The surface covered by this 63-residue minibinder was a largely hydrophobic patch of β-strands and neighboring loops, with charged side chains at its rim. It belonged to a type II secretion system protein GspE N-terminal domain-containing protein from unclassified Candidatus Omnitrophota. All structures and binding effects described here were computed, and none was measured.

Target sequence, possibly one domain of the protein: MVADSGIFVNKKGRLGEILLNRKMVVRKQLSRALNIQKKDKRFIGEILTTLGFVSEKDVVAALSAQCKLPYIAIDQYDIKQEVLNIIPRQIAFKYCVVPLDCVGNILSIAMSNPLDFSVLQELKQDTSCEIVPFISTRMEIDHALNNLYGGN

Starting binder: MSMTKEQFRGILEYAARVIARAKAVFSKEEAERYFELFMRIAKKMKNEEAVEELERLREELKQ

Folding the sequences together gives this model.
Amino acid sequence: MVADSGIFVNKKGRLGEILLNRKMVVRKQLSRALNIQKKDKRFIGEILTTLGFVSEKDVVAALSAQCKLPYIAIDQYDIKQEVLNIIPRQIAFKYCVVPLDCVGNILSIAMSNPLDFSVLQELKQDTSCEIVPFISTRMEIDHALNNLYGGN
Amino acid sequence: MSMTKEQFRGILEYAARVIARAKAVFSKEEAERYFELFMRIAKKMKNEEAVEELERLREELKQ
């Protein structure tokens, strides 16, 4: 349970099982992706997308259902500089997260893999903020990181 | 890309869950900060229906 963050990410179920139940992948496709994951530490959703078995949209839908977290389109959000400063460039790129807004010590972020609880714990420790995650595609995260932090 | 009706509903359900738990686990003051966070999201996305529904949620959670 991730009680320390105050954020209630549903930890039950695995993305692969959700995708199977939604008929977005078949067992052979999932097994192939899982075998690749043994040697490639990427998030399973990224592997499935790279193999062409699912779209990023399908992965977001499955994660949203599994974690009970909403999707957010990062480019629709005007992210203030003082919010960007809460997560330094090195940390944002390391964790693949984008800070969205902050109210007191409550920080909302976009991430592509909310099941990576170590990232949530490390962010809480690094920022001293309670983390409120939203889901975005990996492509949206990468684009935002380069635009917001890499402007020069 | 504009917010779809499904994304809108998802954000409201998330807000209701997070705010209610913050009230129960921490305090009414902490819950108000989460409410402000979600209200900012709704306003920045220029979704007046979301703003109205969040205000309705706030009144329901005052019980």

Two binder helices formed the starting interface. On helix 1, Gln7 and Ile11 lay against the target's Tyr71 and Pro70, respectively, while Tyr14 reached between that loop and the strands. On helix 2, Tyr34, Leu37, Phe38 and Ile41 covered the area around the target's Val132 and Phe134, with Arg40 and Lys44 making polar contacts alongside. Each variant was compared with its parent, the best design up to that point.

R21M, F26Q and Y34W, applied to the starting design, yielded a far looser predicted binder. On the binder, Arg21 and Phe26 had made no lasting contact, whereas Tyr34 had rested on the target's Ile106 and Val132. The variant could not be placed reliably on the target. A bulkier indole may have fitted poorly against the strands, but its effect could not be separated from the other substitutions.

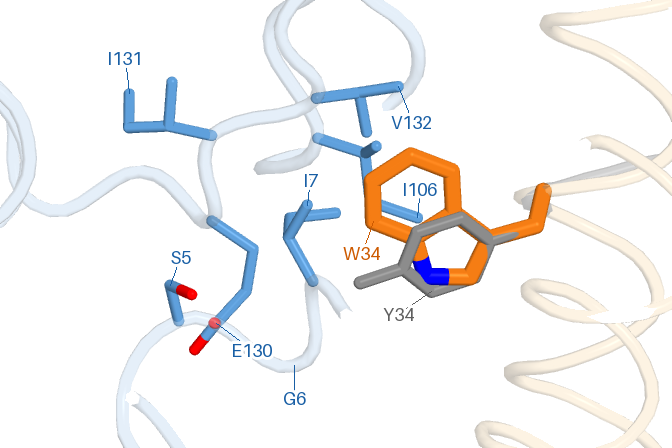
Y34W is overlaid on the parent's pose near target Ile106, Glu130 and Val132, with the old side chain gray, the new one orange and target residues blue. Only one of the repeated predictions is pictured each time, with dashes for its possible hydrogen bonds; the text counts only contacts that most of the models share.

In the model, R21E rendered the binder about as sticky toward the target as before, and it was not kept. Where the helix 1 arginine had lacked a steady partner, glutamate only grazed the target's Ile7 and Phe8. The position was probably too peripheral for a charge reversal to matter.

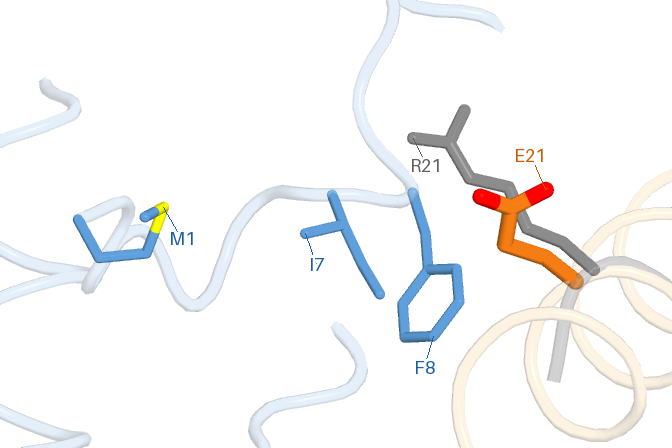
R21E is shown with target Met1, Ile7 and Phe8.

With R17P present, the binder's predicted hold stayed about the same, and the parent was retained. Proline removed the hydrogen bond from this helix 1 position to the backbone of target Lys68, and binder Ile11 left Pro70. Meanwhile, binder Phe8, Arg9 and Phe38 picked up the target's Tyr71, Lys68 and Val132, respectively. Proline tends to distort helices, so a shift may have traded old contacts for comparable new ones.

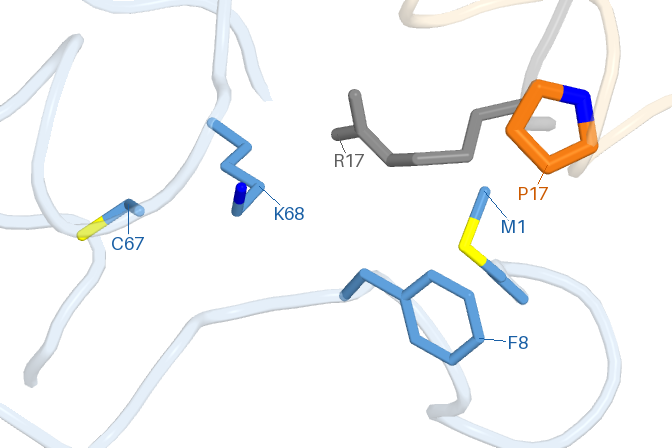
R17P is shown with target Phe8, Cys67 and Lys68.

All told, the variant with R17A, Y34L and I41M was predicted to bind more weakly. Ala17 could not hydrogen-bond to target Lys68, and Leu34 kept target Ile106 but no longer reached Val132. Met41 met the target's Tyr77 and Phe134 as isoleucine had, and binder Phe26 gained contact with Glu130. The smaller side chains at 17 and 34 were plausible causes, though neither was isolated.

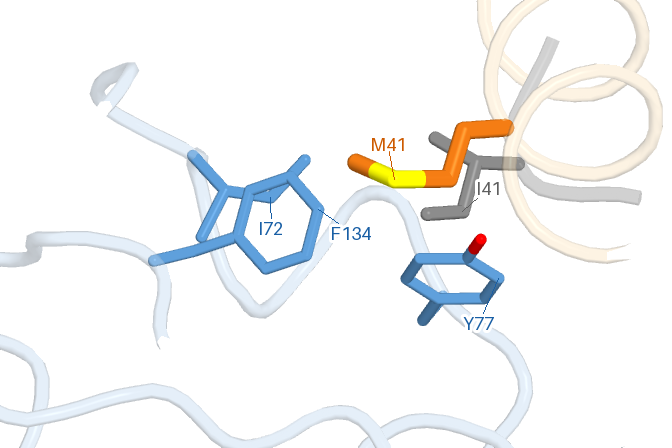
I41M is shown with target Ile72, Tyr77 and Phe134.

Together, Y34F, L37R and F38Y severely compromised predicted affinity. All three lay on the hydrophobic face of helix 2, where Leu37 had nestled among the target's Asp101, Val103, Ser108 and Val132, and Phe38 had touched Phe134. No dependable bound arrangement emerged. Burying arginine could have been costly even near an aspartate, but the hydroxyls removed at 34 and added at 38 may also have contributed.

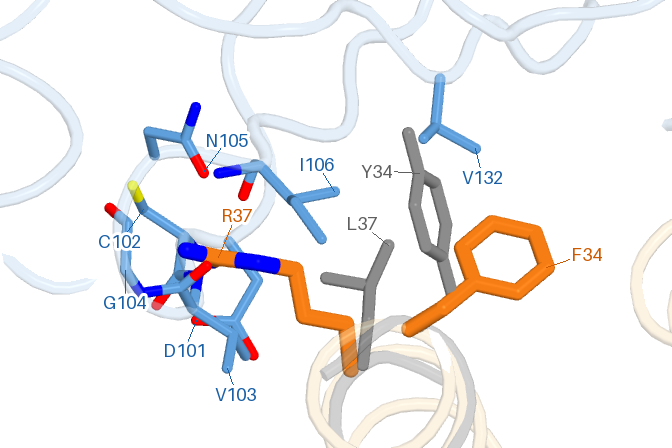
L37R and Y34F are overlaid on the parent's pose near target Asp101, Val103, Ile106 and Val132.

Combining I11V, R17Y and L37F produced a much looser binder in the prediction. The substitutions shortened the side chain on target Pro70, removed the arginine bonded to Lys68 and enlarged the residue facing Val103 and Ser108. The modelled complex was too uncertain to show what replaced those contacts.

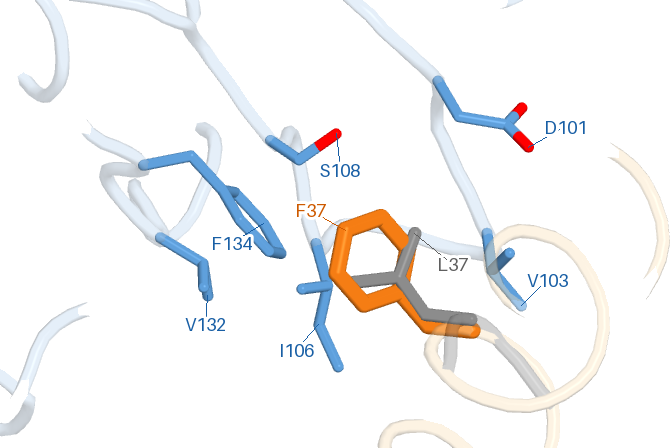
L37F is shown with target Asp101, Val103, Ser108 and Val132.

On its own, L37F made the modelled binder far less sticky. Phenylalanine still touched the target's Asp101, Val103 and Ser108 but exchanged Val132 for Phe134, while binder Tyr34 gained target Phe8. The site seemed to suit leucine's shape better than a broad, rigid ring. This substitution could have been enough to explain the preceding result.

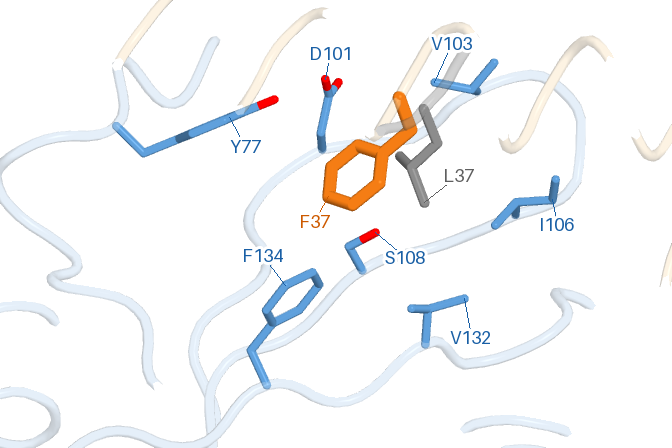
L37F is shown with target Val103, Ser108, Val132 and Phe134.

Once R17S was present, the binder's computed hold loosened. Serine lost the hydrogen bond to the backbone of target Lys68, although binder Phe38 gained Val132. Proline had given up the same bond without a net penalty, so that loss was an incomplete explanation. Serine may have lacked the compensating helix 1 contacts seen with proline.

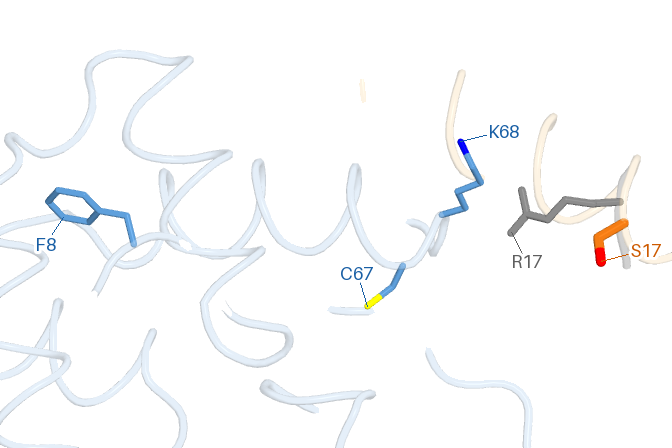
R17S is shown with target Phe8, Cys67 and Lys68.

Overall, the Y14R variant was predicted to bind far more weakly. The binder's tyrosine had lain against the target's Leu69, Pro70, Val132 and Phe134 and hydrogen-bonded to the Pro133 backbone. Arginine gave up all of this and sat against the like-charged Lys68, whose bond to binder Arg17 also disappeared. Lost aromatic packing and charge repulsion probably outweighed new contacts elsewhere with the target's Tyr71 and Phe8.

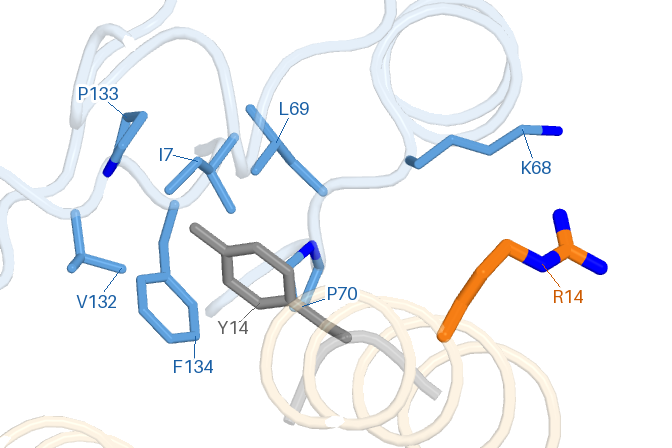
Y14R is shown with target Lys68, Leu69, Pro70, Pro133 and Phe134.

The K62L substitution boosted predicted affinity, and this variant became the parent. Neither lysine nor leucine at this helix 3 position made steady contact with the target, so the interface did not explain the gain. An effect on the binder's own fold was one possibility.

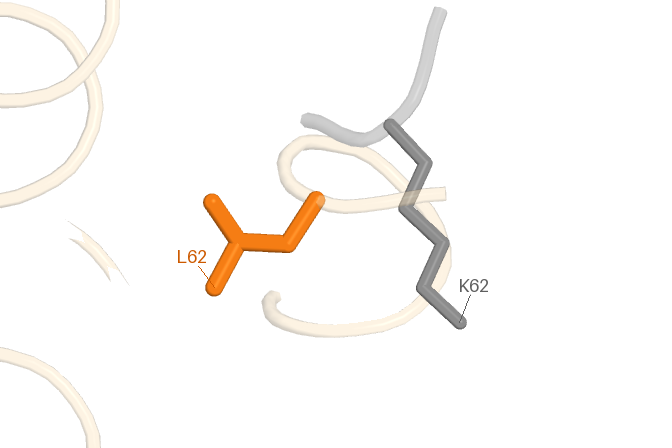
K62L is shown with no target residue near enough to draw.

Applied to that parent, Q7S, F26Y and E30K yielded a roughly equivalent predicted binder and were not carried forward. Tyr26 gained a hydrogen bond to the backbone of target Asp4. Lys30, on helix 2, formed a salt bridge with target Glu130, where glutamate had merely brushed Asn105 and Ile106. Ser7 kept little of glutamine's contact with target Tyr71. The new polar pairings may have offered little advantage over interactions with water.

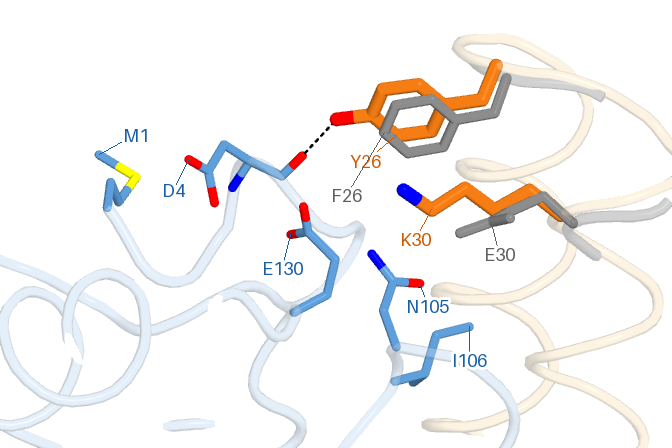
E30K and F26Y are shown with target Asp4, Asn105, Ile106 and Glu130.

In the model, L57I rendered the binder stickier, and it joined K62L in the parent. This helix 3 residue had no steady target contact before or after, but binder Met3 and Ile41 both gained contact with target Ile72. The β-branched side chain may have acted indirectly by adjusting how the helices sat together.

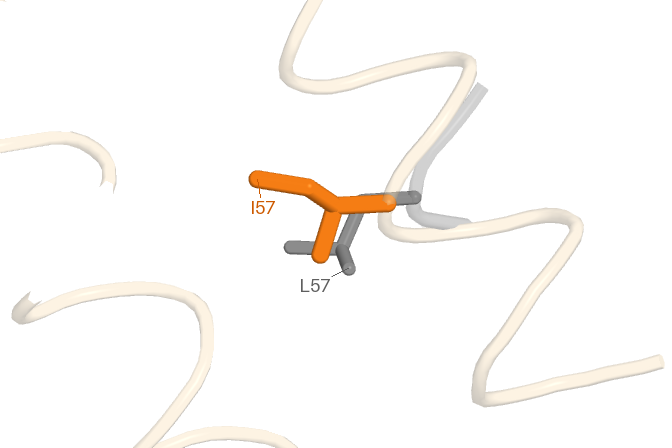
L57I is shown with no target residue within drawing distance.

With Q7S alone added, the predicted hold was essentially unchanged, and the parent stood. The shorter helix 1 side chain only skimmed the target's Pro70 and Tyr71, where glutamine had leaned on Tyr71. Binder Met1 settled against target Lys57 and Tyr71 and bonded to the latter through its own backbone, perhaps offsetting the loss.

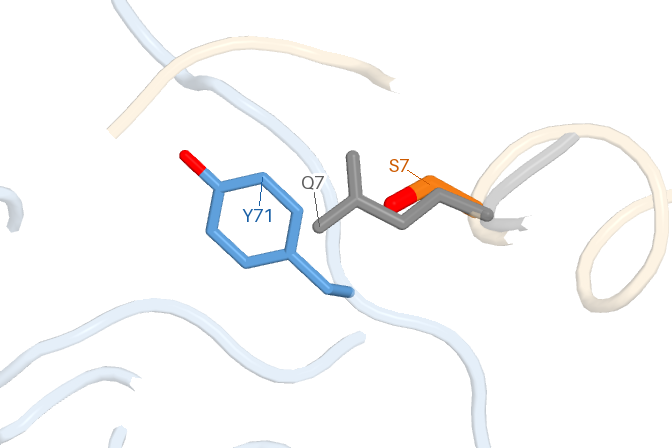
Q7S is shown with target Tyr71.

Taken as a whole, the variant with Q7S, M45L and L61I was predicted to bind more strongly, and all three were carried forward. On helix 2, Met45 had touched only target Ile72, whereas Leu45 also reached Gln76 and Tyr77, although binder Ile41 lost Ile72. Ser7 again made only glancing contact, while binder Met1 met target Lys57 and Val60 and hydrogen-bonded to Tyr71. Ile61, on helix 3, had no steady partner on the target. Since Q7S alone had been neutral, leucine's broader packing was an attractive explanation, but L61I or the combination could also have been responsible.

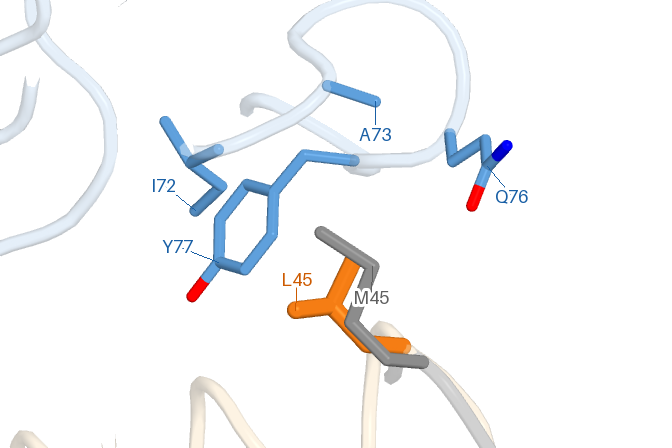
M45L is shown with target Ile72, Ala73, Gln76 and Tyr77.

The L45H substitution sharply compromised computed affinity. Histidine kept none of leucine's contacts with the target's Ile72, Gln76 and Tyr77. Next to it, binder Lys44 lost both a hydrogen bond to the backbone of target Asp78 and a salt bridge with Asp101. As methionine and leucine had both engaged this loop, a nonpolar side chain appeared to anchor that end of helix 2.

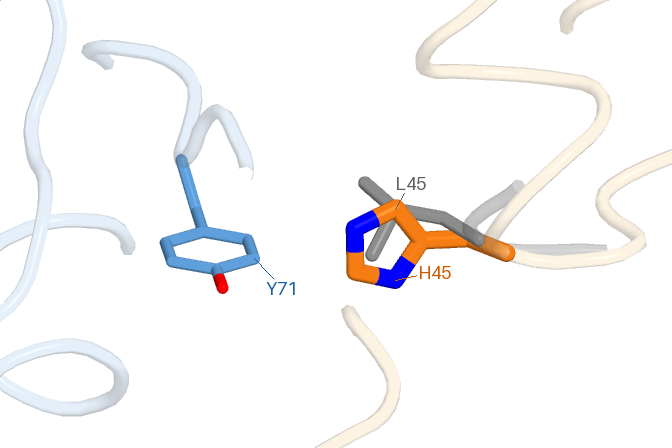
L45H is shown near target Tyr71, with the parent overlaid on the variant's pose.

Introducing S2N gave a binder predicted to be on a par with the parent, and it was not adopted. In the binder's N-terminal loop, serine had lightly touched the target's Tyr71, Ala73 and Gln76. Asparagine hydrogen-bonded to Gln76, and binder Val18 gained target Phe8. A bond from a presumably mobile terminus may have been worth little.

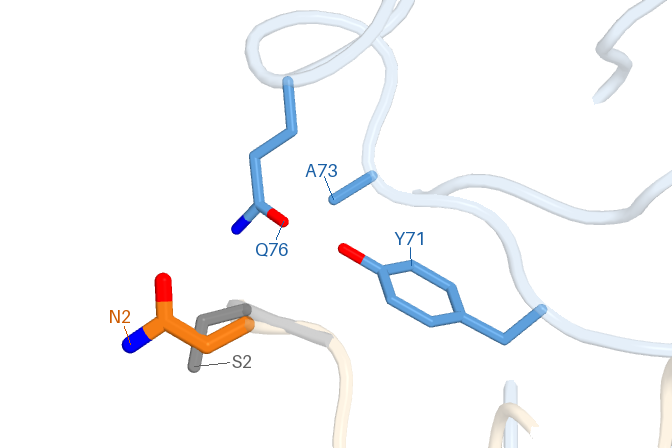
S2N is shown with target Tyr71, Ala73 and Gln76.

E30D, L37I and K44L left the modelled binder far less sticky. Among these helix 2 residues, Glu30 had scarcely met the target, but Leu37 had sat on its strands and Lys44 had engaged its Tyr77, Asp78 and Asp101. The variant had no trustworthy placement. Leucine could not reproduce lysine's polar bonds, and isoleucine's branching may have fitted poorly at 37, but the cause remained unresolved.

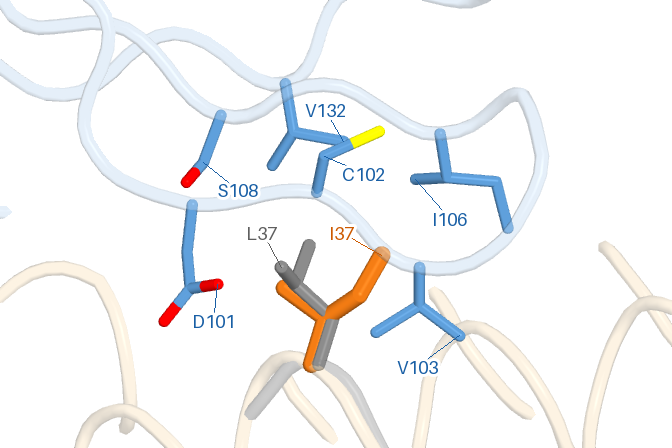
L37I is overlaid on the parent's pose near target Asp101, Val103, Ser108 and Val132.

With I11L in place, the binder's predicted hold loosened. Leucine touched the target's Pro70 and Phe134 from helix 1 just as isoleucine had. However, binder Met1 lost its backbone hydrogen bond to target Tyr71, and Met3 came away from target Ile72 and Ala73. The shape of residue 11 may therefore have helped position the binder's N-terminus.

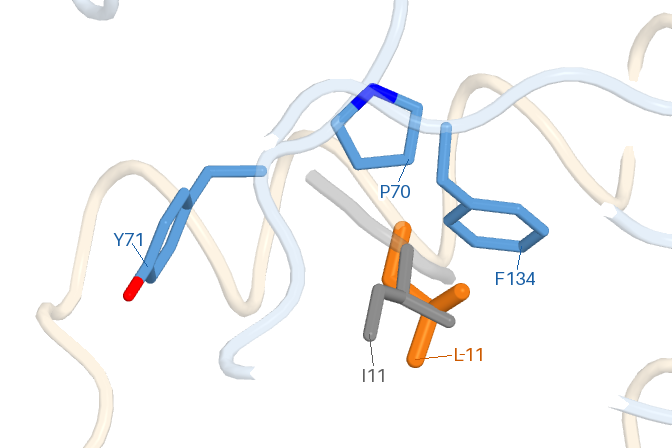
I11L is shown with target Pro70, Tyr71 and Phe134.

The R40L variant was predicted to bind far more weakly. From helix 2, arginine had formed a salt bridge with target Asp101, hydrogen-bonded to the Cys102 backbone and lain along Val103. No reliable complex was obtained with leucine, which could offer neither polar interaction. This strand seemed to need more than hydrophobic contact.

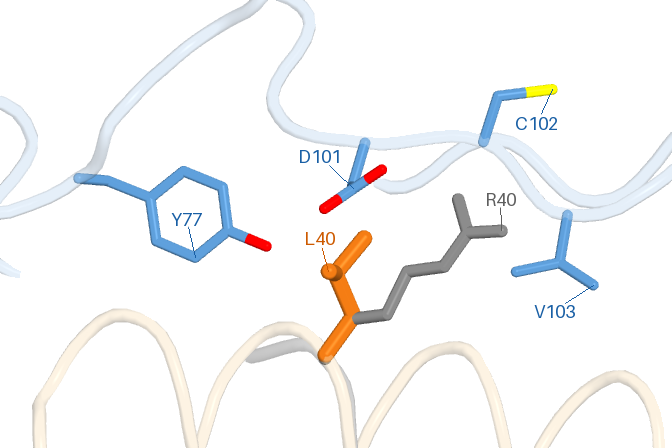
R40L is overlaid on the parent's pose near target Asp101, Cys102 and Val103.

The best design overall carried Q7S, M45L, L57I, L61I and K62L. It was predicted to bind far better than the starting design, with a confidently modelled interface.

Final binder: MSMTKESFRGILEYAARVIARAKAVFSKEEAERYFELFMRIAKKLKNEEAVEELERIREEILQ

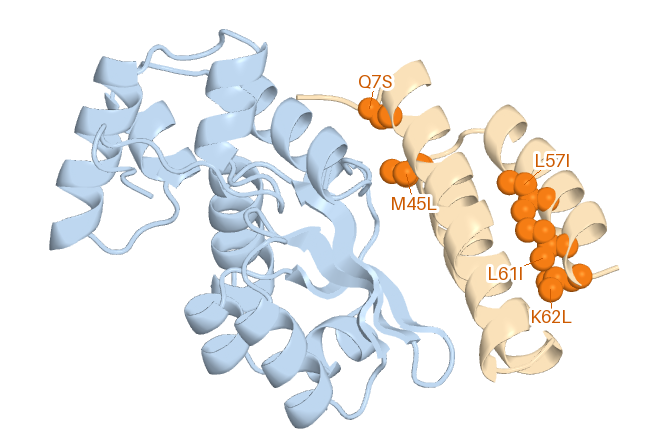
The whole final complex is shown with the target pale blue, the binder pale orange and the side chains that differ from the start as orange spheres.

Against this target, the predictions favored a closely fitted hydrophobic center. On the binder, that meant tyrosine at 14 to bridge the target's Pro70 loop and Phe134 strand, leucine at 37 against Val103 and Val132, and isoleucine at 11 over Pro70. Binder Tyr34, Phe38 and Ile41 completed the patch, though none was varied alone. At the rim, the predictions favored arginine at 40 facing target Asp101 and a nonpolar residue such as leucine at 45 against Ile72 and Tyr77. The case for keeping binder Arg17 and Lys44 was less clear-cut.

The models disfavored arginine at 14, an aromatic ring at 37, histidine at 45 and a hydrophobic replacement at 40, and even swapping isoleucine for leucine at 11 carried a cost. Extra peripheral polar bonds brought no evident benefit. Predicted affinity rose when the central contacts were preserved and aliphatic substitutions were made around them, including on helix 3, away from the target.